Mutating a minibinder against Tindallia ComK

Our target was the ComK protein from Tindallia: MAIRNREKKAEKEVTSALKMVRERPLEVEGFYPVQLAGYGEGMKMLCREDEEKEYAIRADRFTACLTEGCFYNIKMAQRYLSQQLQVTYRVPIPLGREMILVPFKTRSRRIQGDSMIGYVNWHRVERVTSRGKIVLKSGREFPCLNKGRTVRQRMVQAQLGAVLMREYFEGKP

We started from this minibinder: DQEGDLNILKILARRLKNAKNPKKKENVIDALRSIARYYADAPDDTEDKKAIKKLLRELMKLFGKGDKFYKELEEMLKLFEEQ

The two are predicted to dock like this:
């Protein structure tokens, strides 16, 4: 298998995934790391009309590309939100009015280096059950290993984070 | 725990109280509306529902009854009524 062909396919898939989130944020319900047959670690994206898409890109790399493309300085934003929300881990990523990314542990690490964190779009969550099951507006369950209280807490934290980031940007001269 | 969740709601309430202009108030109201819908649909968070309803009633006192934001908070409170 030619290394150049795999790199070109990966670039095309990243561009396609970024385009989907940027152009149709309310169609994207969430994304999370998965193991792709014949490739290794990739990402699965859940879309509004029961569509599922798998991408040959790590979810953490995709998240970095997405925030960079939205001019969201993730390092500065995470520092600010960590301070304001008094949290150290799993800081929400409020990218805009239609996209508030809420982080959850979506799988157990089986091999060192495997990603565990996926993101759900707050606006696409229909409900969270008492056991922490995240039910999406499409009716699908977003994979989540966090306990119900943690899931509820993160949903509320994400909304506060969105307010804080909107105030930060709107208050700048 | 449950106290941590209520602390975040109290922060949102304080920000609504201290908002300087209608646009900032709308940002907080949008977040509160989203949270209210989330909790109203929750099957097992009776204490959280009680705390949120109390908070919404307190926030309504910040506005006159004809105020847009009073009406929005009132609609949120209605989400907790039995169907």
């Amino acid at each position: 298998m030619a290394i150049r062909n795999r790199e070109k396919k990966a670039e095309k898939e990243v561009t396609s995934a970024l385009k989907m989130v940027r152009e149709r944020p309310l169609e994207v319900e969430g994304f999370y790391p998965v193991q792709l047959a014949g490739y290794g670690e990739g990402m699965k994206m859940l879309c509004r009309e029961d569509e599922e898409k798998e991408y040959a890109i790590r979810a953490d790399r995709f998240t970095a590309c997405l925030t960079e493309g939205c001019f969201y300085n993730i390092k500065m934003a995470q520092r600010y939100l960590s301070q304001q929300l008094q949290v150290t881990y799993r800081v929400p990523i409020p990218l805009g009015r239609e996209m508030i990314l809420v982080p959850f542990k979506t799988r157990s690490r089986r091999i060192q280096g495997d990603s565990m964190i996926g993101y759900v779009n707050w606006h696409r969550v229909e409900r969270v059950t008492s056991r922490g099951k995240i039910v999406l507006k499409s009716g699908r369950e977003f994979p989540c290993l966090n306990k119900g209280r943690t899931v509820r807490q993160r949903m509320v934290q994400a909304q506060l984070g969105a307010v804080l980031m909107r105030e930060y940007f709107e208050g700048k001269p | 725990d449950q106290e941590g969740d209520l602390n975040i709601l109290k922060i949102l309430a304080r920000r609504l109280k201290n908002a300087k202009n209608p646009k900032k108030k709308e940002n907080v109201i949008d977040a509160l509306r989203s949270i209210a819908r989330y909790y109203a649909d929750a099957p097992d968070d009776t204490e959280d529902k009680k705390a949120i309803k109390k908070l919404l009633r307190e926030l309504m006192k910040l506005f006159g009854k004809g105020d847009k934001f009073y009406k929005e908070l009132e609609e949120m409170l209605k989400l907790f009524e039995e169907q």

All the structures and binding outcomes here came from computation, and none was measured.

We began with I11T/L12E/A31E, which was predicted to bind less avidly than the starting design, our first baseline. In the binder's first helix, Ile11 had rested on target Leu160, and Leu12 on Leu160 and Val163. Ala31, in its second helix, had sat against target Gln159. The variant could not be placed reliably. Polar groups probably suited that greasy patch poorly, though we could not single out one mutation.

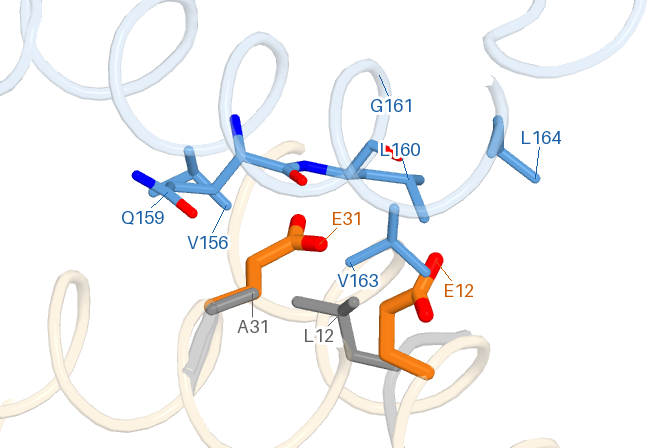
L12E and A31E overlaid on the earlier pose near target Gln159, Leu160 and Val163, with old side chains gray, new ones orange and target residues blue. Dashes in these pictures mark polar contacts in a single prediction; the discussion ignores those that don't recur across predictions.

Next came I8Y/D30R, which weakened the predicted interaction. Binder Ile8 had nestled against target Val156, Gln157 and Leu160, while Asp30, in the second helix, had no steady partner. No dependable pose emerged. A tyrosine ring may have been too bulky for that site, but the charge reversal could also have mattered.

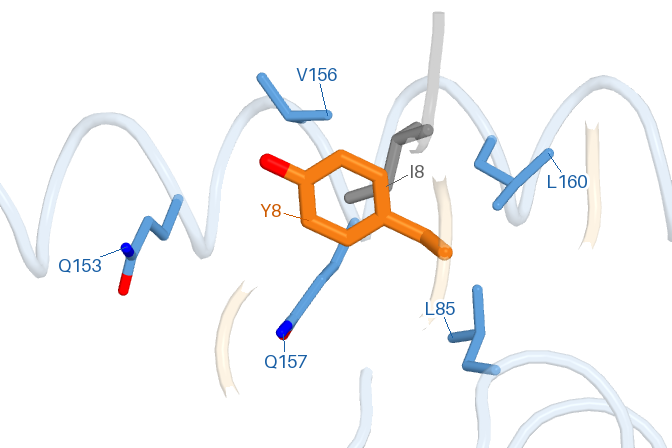
I8Y beside target Val156, Gln157 and Leu160.

In the N27Y variant, the binder's modelled hold was weaker. Asn27, in the second helix, had leaned on target Arg166 and hydrogen-bonded to Glu170. Tyrosine's position was uncertain, but a compact amide plausibly fitted among those charges better than a large ring.

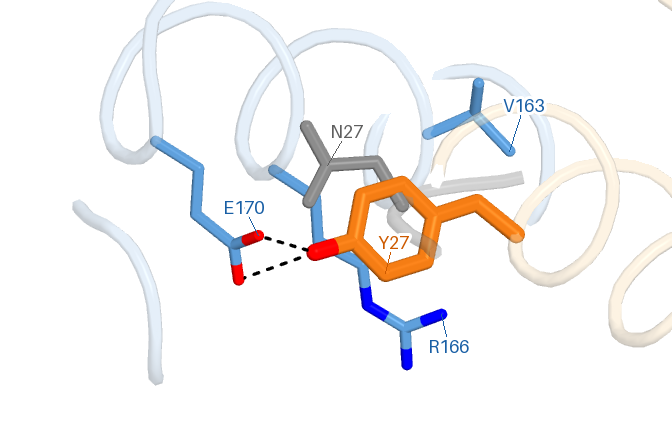
N27Y with target Val163, Arg166 and Glu170.

The binder with D1M/Q2Y was expected to bind about as avidly as the baseline. Both positions, at its N-terminal tip, had only grazed the target. Tyr2 now lay against target Arg149, but binder Leu12 lost touch with Val163, and binder Tyr38 with Arg152. Perhaps the gain and losses cancelled, and we kept the baseline.

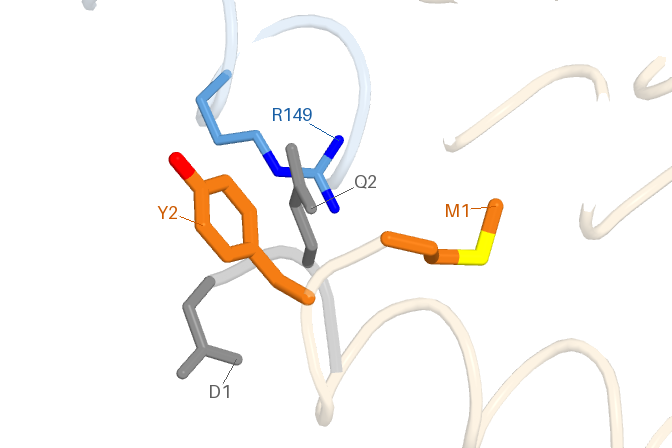
D1M/Q2Y near target Arg149, with the old binder overlaid on the new pose.

L12A/N27G/D45F weakened the computed interaction. It shortened the leucine covering target Leu160 and Val163, removed Asn27's hydrogen-bonding side chain, and took away the charge that let Asp45, in a binder loop, pair with target Arg152. Any of these could have been costly, and the model offered no trustworthy pose to distinguish them.

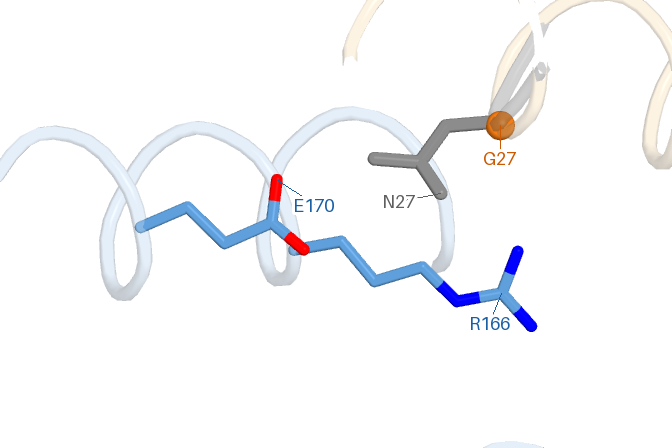
N27G overlaid on the earlier pose near target Arg166 and Glu170.

With V28A, the predicted hold was essentially unchanged. Val28, in the second helix, had only brushed target Val163 and Glu167, so trimming it presumably sacrificed little. The variant's pose was uncertain, however, and valine stayed.

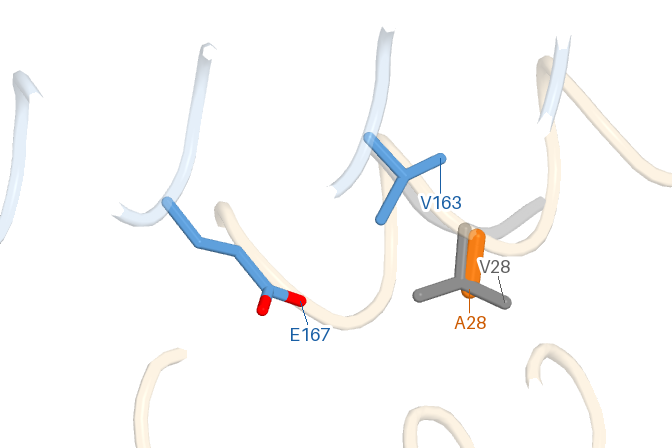
V28A overlaid on the earlier pose beside target Val163 and Glu167.

Then came D1G/D5S, predicted to bind more avidly than the baseline. Asp1 had skimmed target Arg149 and Gln153, whereas Gly1 hydrogen-bonded to Gln153 through its backbone. In the first helix, Asp5 had pressed on Gln153, while Ser5 only lightly touched it, Arg152 and Val156. Smaller residues may have let this end settle, though neither mutation was tried alone. This became the baseline.

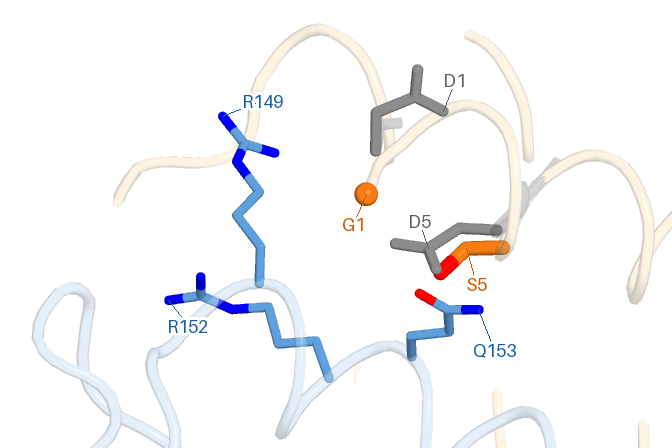
D1G/D5S with target Arg149, Arg152 and Gln153.

The thing to know about G4L was that it weakened the modelled interaction. Gly4, early in the first helix, had scarcely reached target Gln153, and leucine packed against it. So more contact did not mean a better design, perhaps because a greasy side chain made a poor partner for that polar amide.

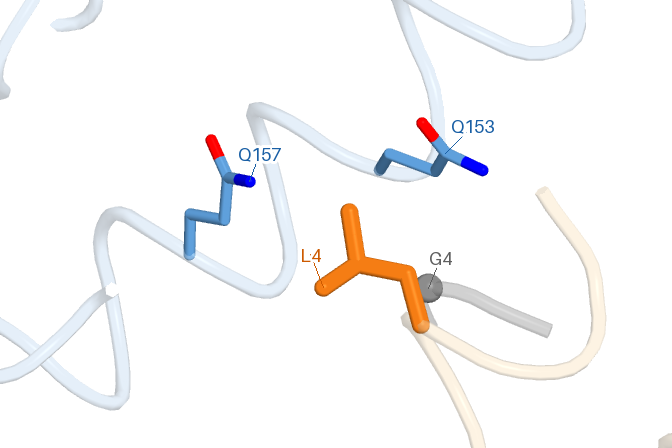
G4L beside target Gln153 and Gln157.

In the V28R variant, the predicted hold was far weaker, with no reliable pose. Valine had been only marginally in contact with target Val163 and Glu167. Since alanine had been tolerated, the likely problem was fitting in a long, charged side chain, even with a glutamate nearby.

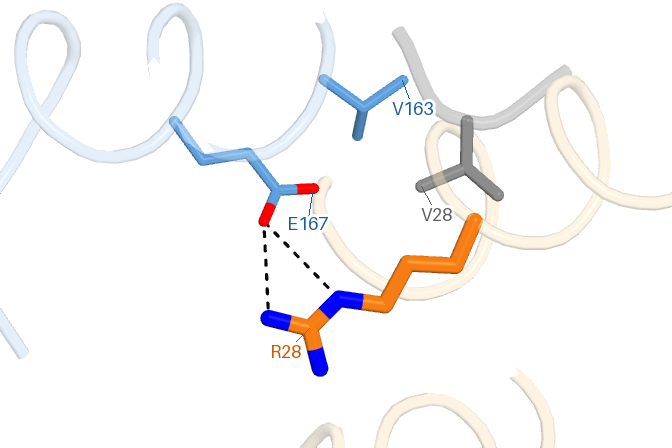
V28R with target Val163 and Glu167.

The N7R binder was expected to bind more avidly than the baseline. Asn7, in the first helix, had no consistent contact, while the longer arginine just reached target Leu85 and Gln86. Meanwhile, binder Leu12 lost Val163, and binder Arg15 stopped packing on Glu167. Reaching another patch may have helped, although such light contact hardly explained the gain. We carried Arg7 forward.

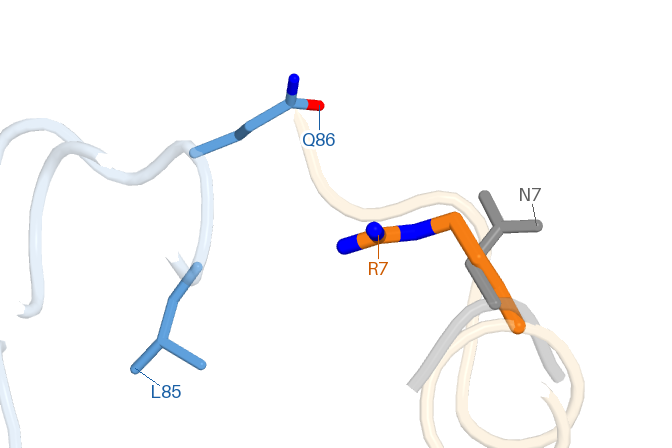
N7R near target Leu85 and Gln86.

I8L/L12M/Y39P greatly weakened the computed interaction and left the pose unresolved. Ile8 and Leu12 had shared target Leu160, and Tyr39, late in the second helix, had covered target Val156. The first two swaps kept hydrophobic character but altered shape. Proline removed a ring and tends to disrupt helices, making it a suspect, though an unproven one.

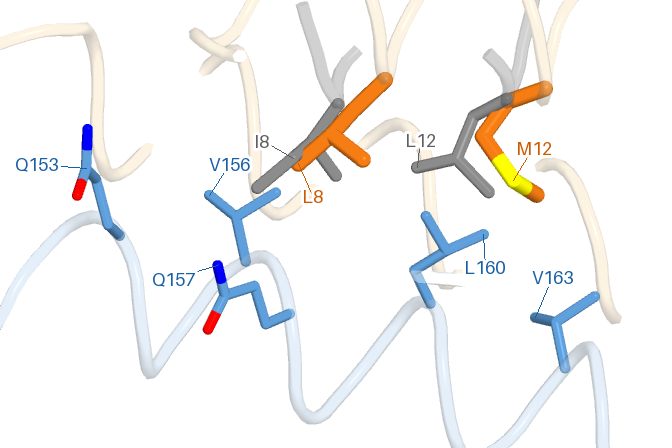
I8L and L12M near target Val156, Gln157, Leu160 and Val163.

With L12W, the modelled hold was much weaker. Leu12 had lain against target Leu160, and the tryptophan variant found no convincing placement. Hydrophobicity alone was evidently not enough, and the large indole probably did not fit.

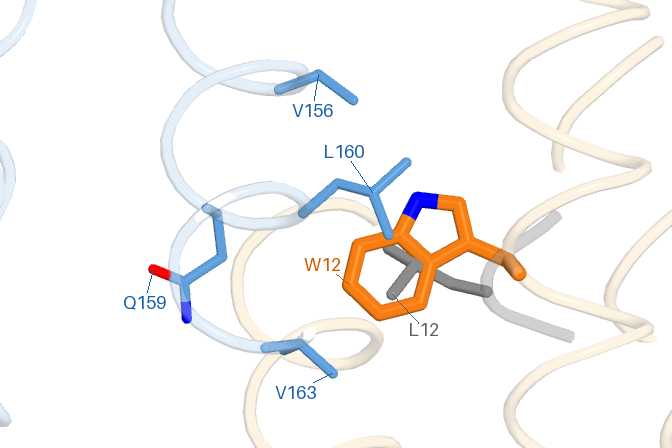
L12W among target Val156, Gln159, Leu160 and Val163.

The A31S binder was predicted to bind far less avidly than the baseline. Ala31's methyl group had rested on target Gln159, and with serine there was no secure pose. In these surroundings, the added hydroxyl may have lacked a well-placed partner.

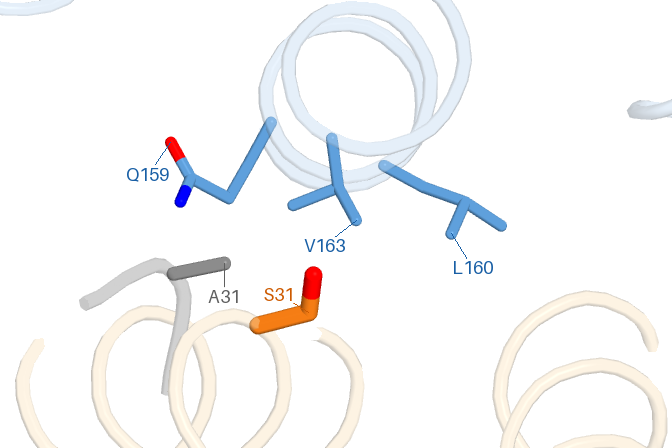
A31S beside target Gln159, Leu160 and Val163.

S5W weakened the predicted interaction. Where serine had made glancing contacts, tryptophan packed on target Gln153. Binder Tyr39 gained contact with target Arg152, but binder Asp30 lost a salt bridge it had by then formed with target Arg97. As at position 4, bulk against Gln153 seemed unhelpful, possibly because it nudged the binder.

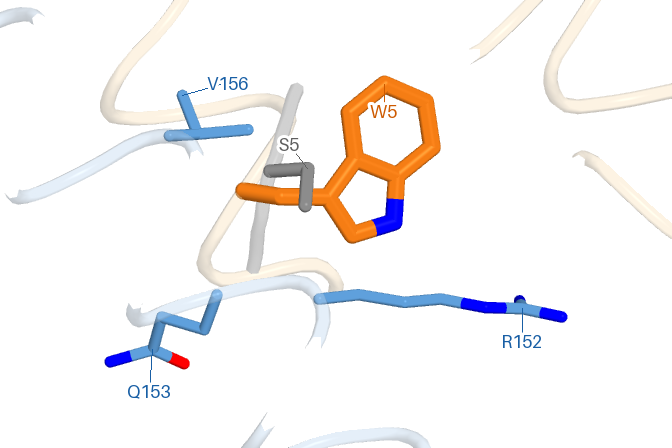
S5W with target Arg152, Gln153 and Val156.

In the D41P variant, the computed hold was stronger. Neither aspartate nor proline steadily touched the target from this loop after the second helix, although binder Lys23 regained contact with target Glu170. Proline may have stiffened the loop in a useful shape, but the local contacts gave no explanation. Pro41 joined the baseline.

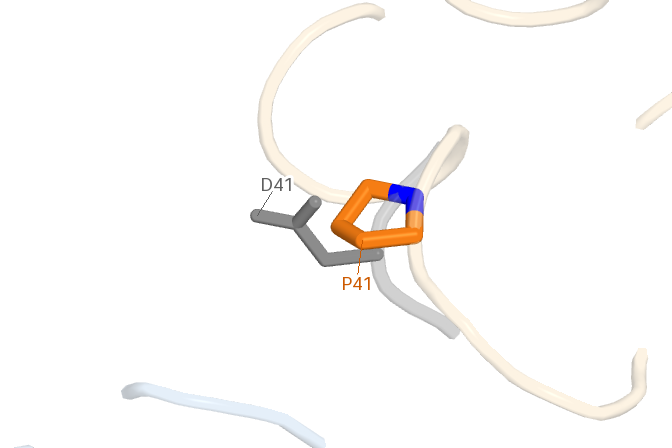
D41P, with no target residue close enough to be drawn.

The R7M/V28P/D44Q binder was expected to bind far less avidly, and its pose could not be established. In the baseline, Arg7 hydrogen-bonded to the backbone of target Leu85, and Asp44, in the loop, packed on and hydrogen-bonded to target Ser130. Methionine could not replace arginine's bond, glutamine removed a charge, and proline entered the second helix beside target Val163 and Glu167. Any of them might have contributed.

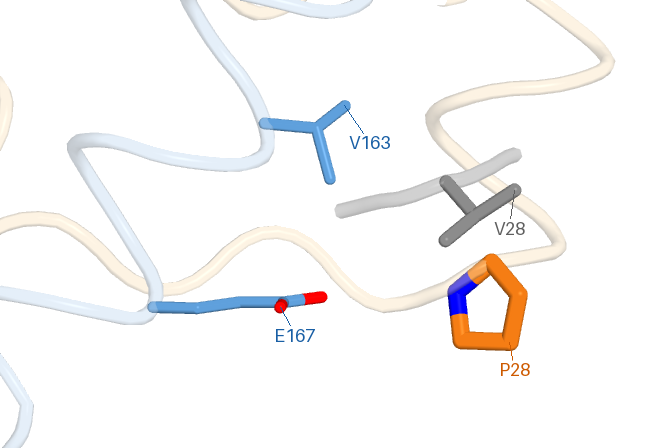
V28P overlaid on the earlier pose near target Val163 and Glu167.

D30E/A31S/Y38F, all in the second helix, strengthened the predicted interaction and became the baseline. The pose shifted. Asp30 had paired with target Arg97, whereas Glu30 formed a salt bridge with Arg166 and a hydrogen bond with Gln159. Ser31 hydrogen-bonded to Gln159, where alanine had simply packed. Phe38 kept tyrosine's contacts with target Trp122, Val128 and Met155 and added Val156, a nonpolar setting suited to a ring without a hydroxyl.

The first helix changed partners too. Arg7 packed on target Gln86 and bonded to its backbone, and Ile11 moved from target Leu160 to Leu85, while Leu9 left Val156 and Arg15 left Leu164. Remember that A31S alone had been very damaging in the predictions. The shifted pose may have given its hydroxyl a partner, but no single mutation could take the credit.

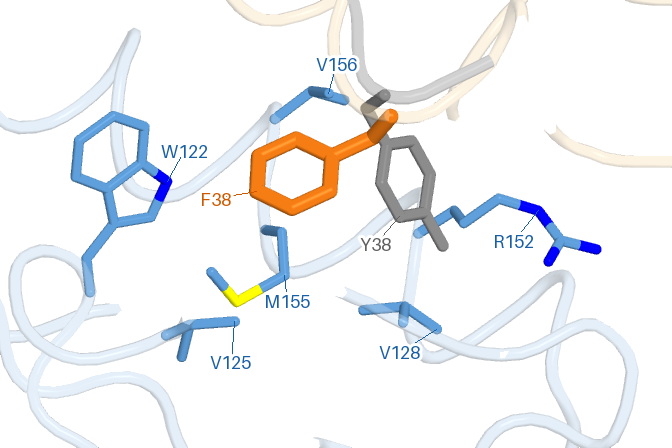
Y38F among target Trp122, Val128, Met155 and Val156, with the old binder overlaid on the new pose.

That design was the best overall, with a confidently modelled interface and far better predicted binding than the start. It carried D1G/D5S/N7R/D30E/A31S/Y38F/D41P.

Its sequence was: GQEGSLRILKILARRLKNAKNPKKKENVIESLRSIARFYAPAPDDTEDKKAIKKLLRELMKLFGKGDKFYKELEEMLKLFEEQ

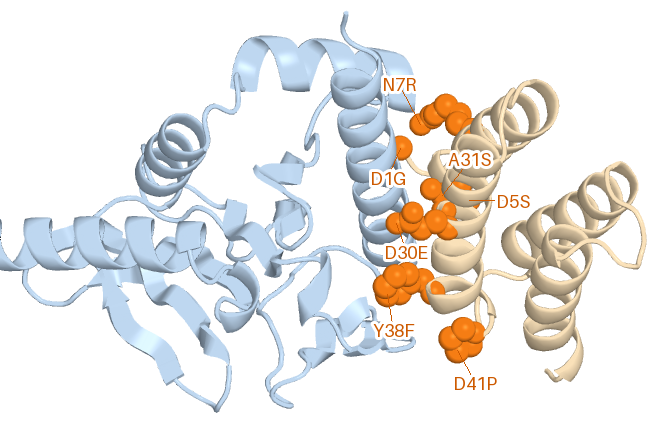
The final complex, with the target pale blue, the binder pale orange and side chains that differ from the start as orange spheres.

So what did this target want? The predictions favored well-fitted hydrophobic residues along the target helix bearing Val156 and Leu160: binder Ile8, Leu12, Ile35 and Tyr39, with Phe38 reaching Trp122, Val128 and Met155, and Ile11 on Leu85. Around them, the best model used matched polar partners. Binder Arg7 met the backbone of target Gln86, Arg15 paired with Glu167, and Asn27 bonded to Arg166 and Glu167. Binder Glu30 and Ser31 shared target Gln159, with Glu30 also reaching Arg166. Further along, binder Asp44 and Asp45 paired with target Arg152, and Asp48 with Arg149.

The predictions also favored small residues at binder positions 4, 5 and 28, and proline in the loop at 41. They argued against bulky hydrophobes facing target Gln153, tryptophan at 12, tyrosine at 27, arginine at 28 and, less certainly, proline within the second helix. Serine at 31 was favored only in combination, in the design that also carried Glu30 and Phe38.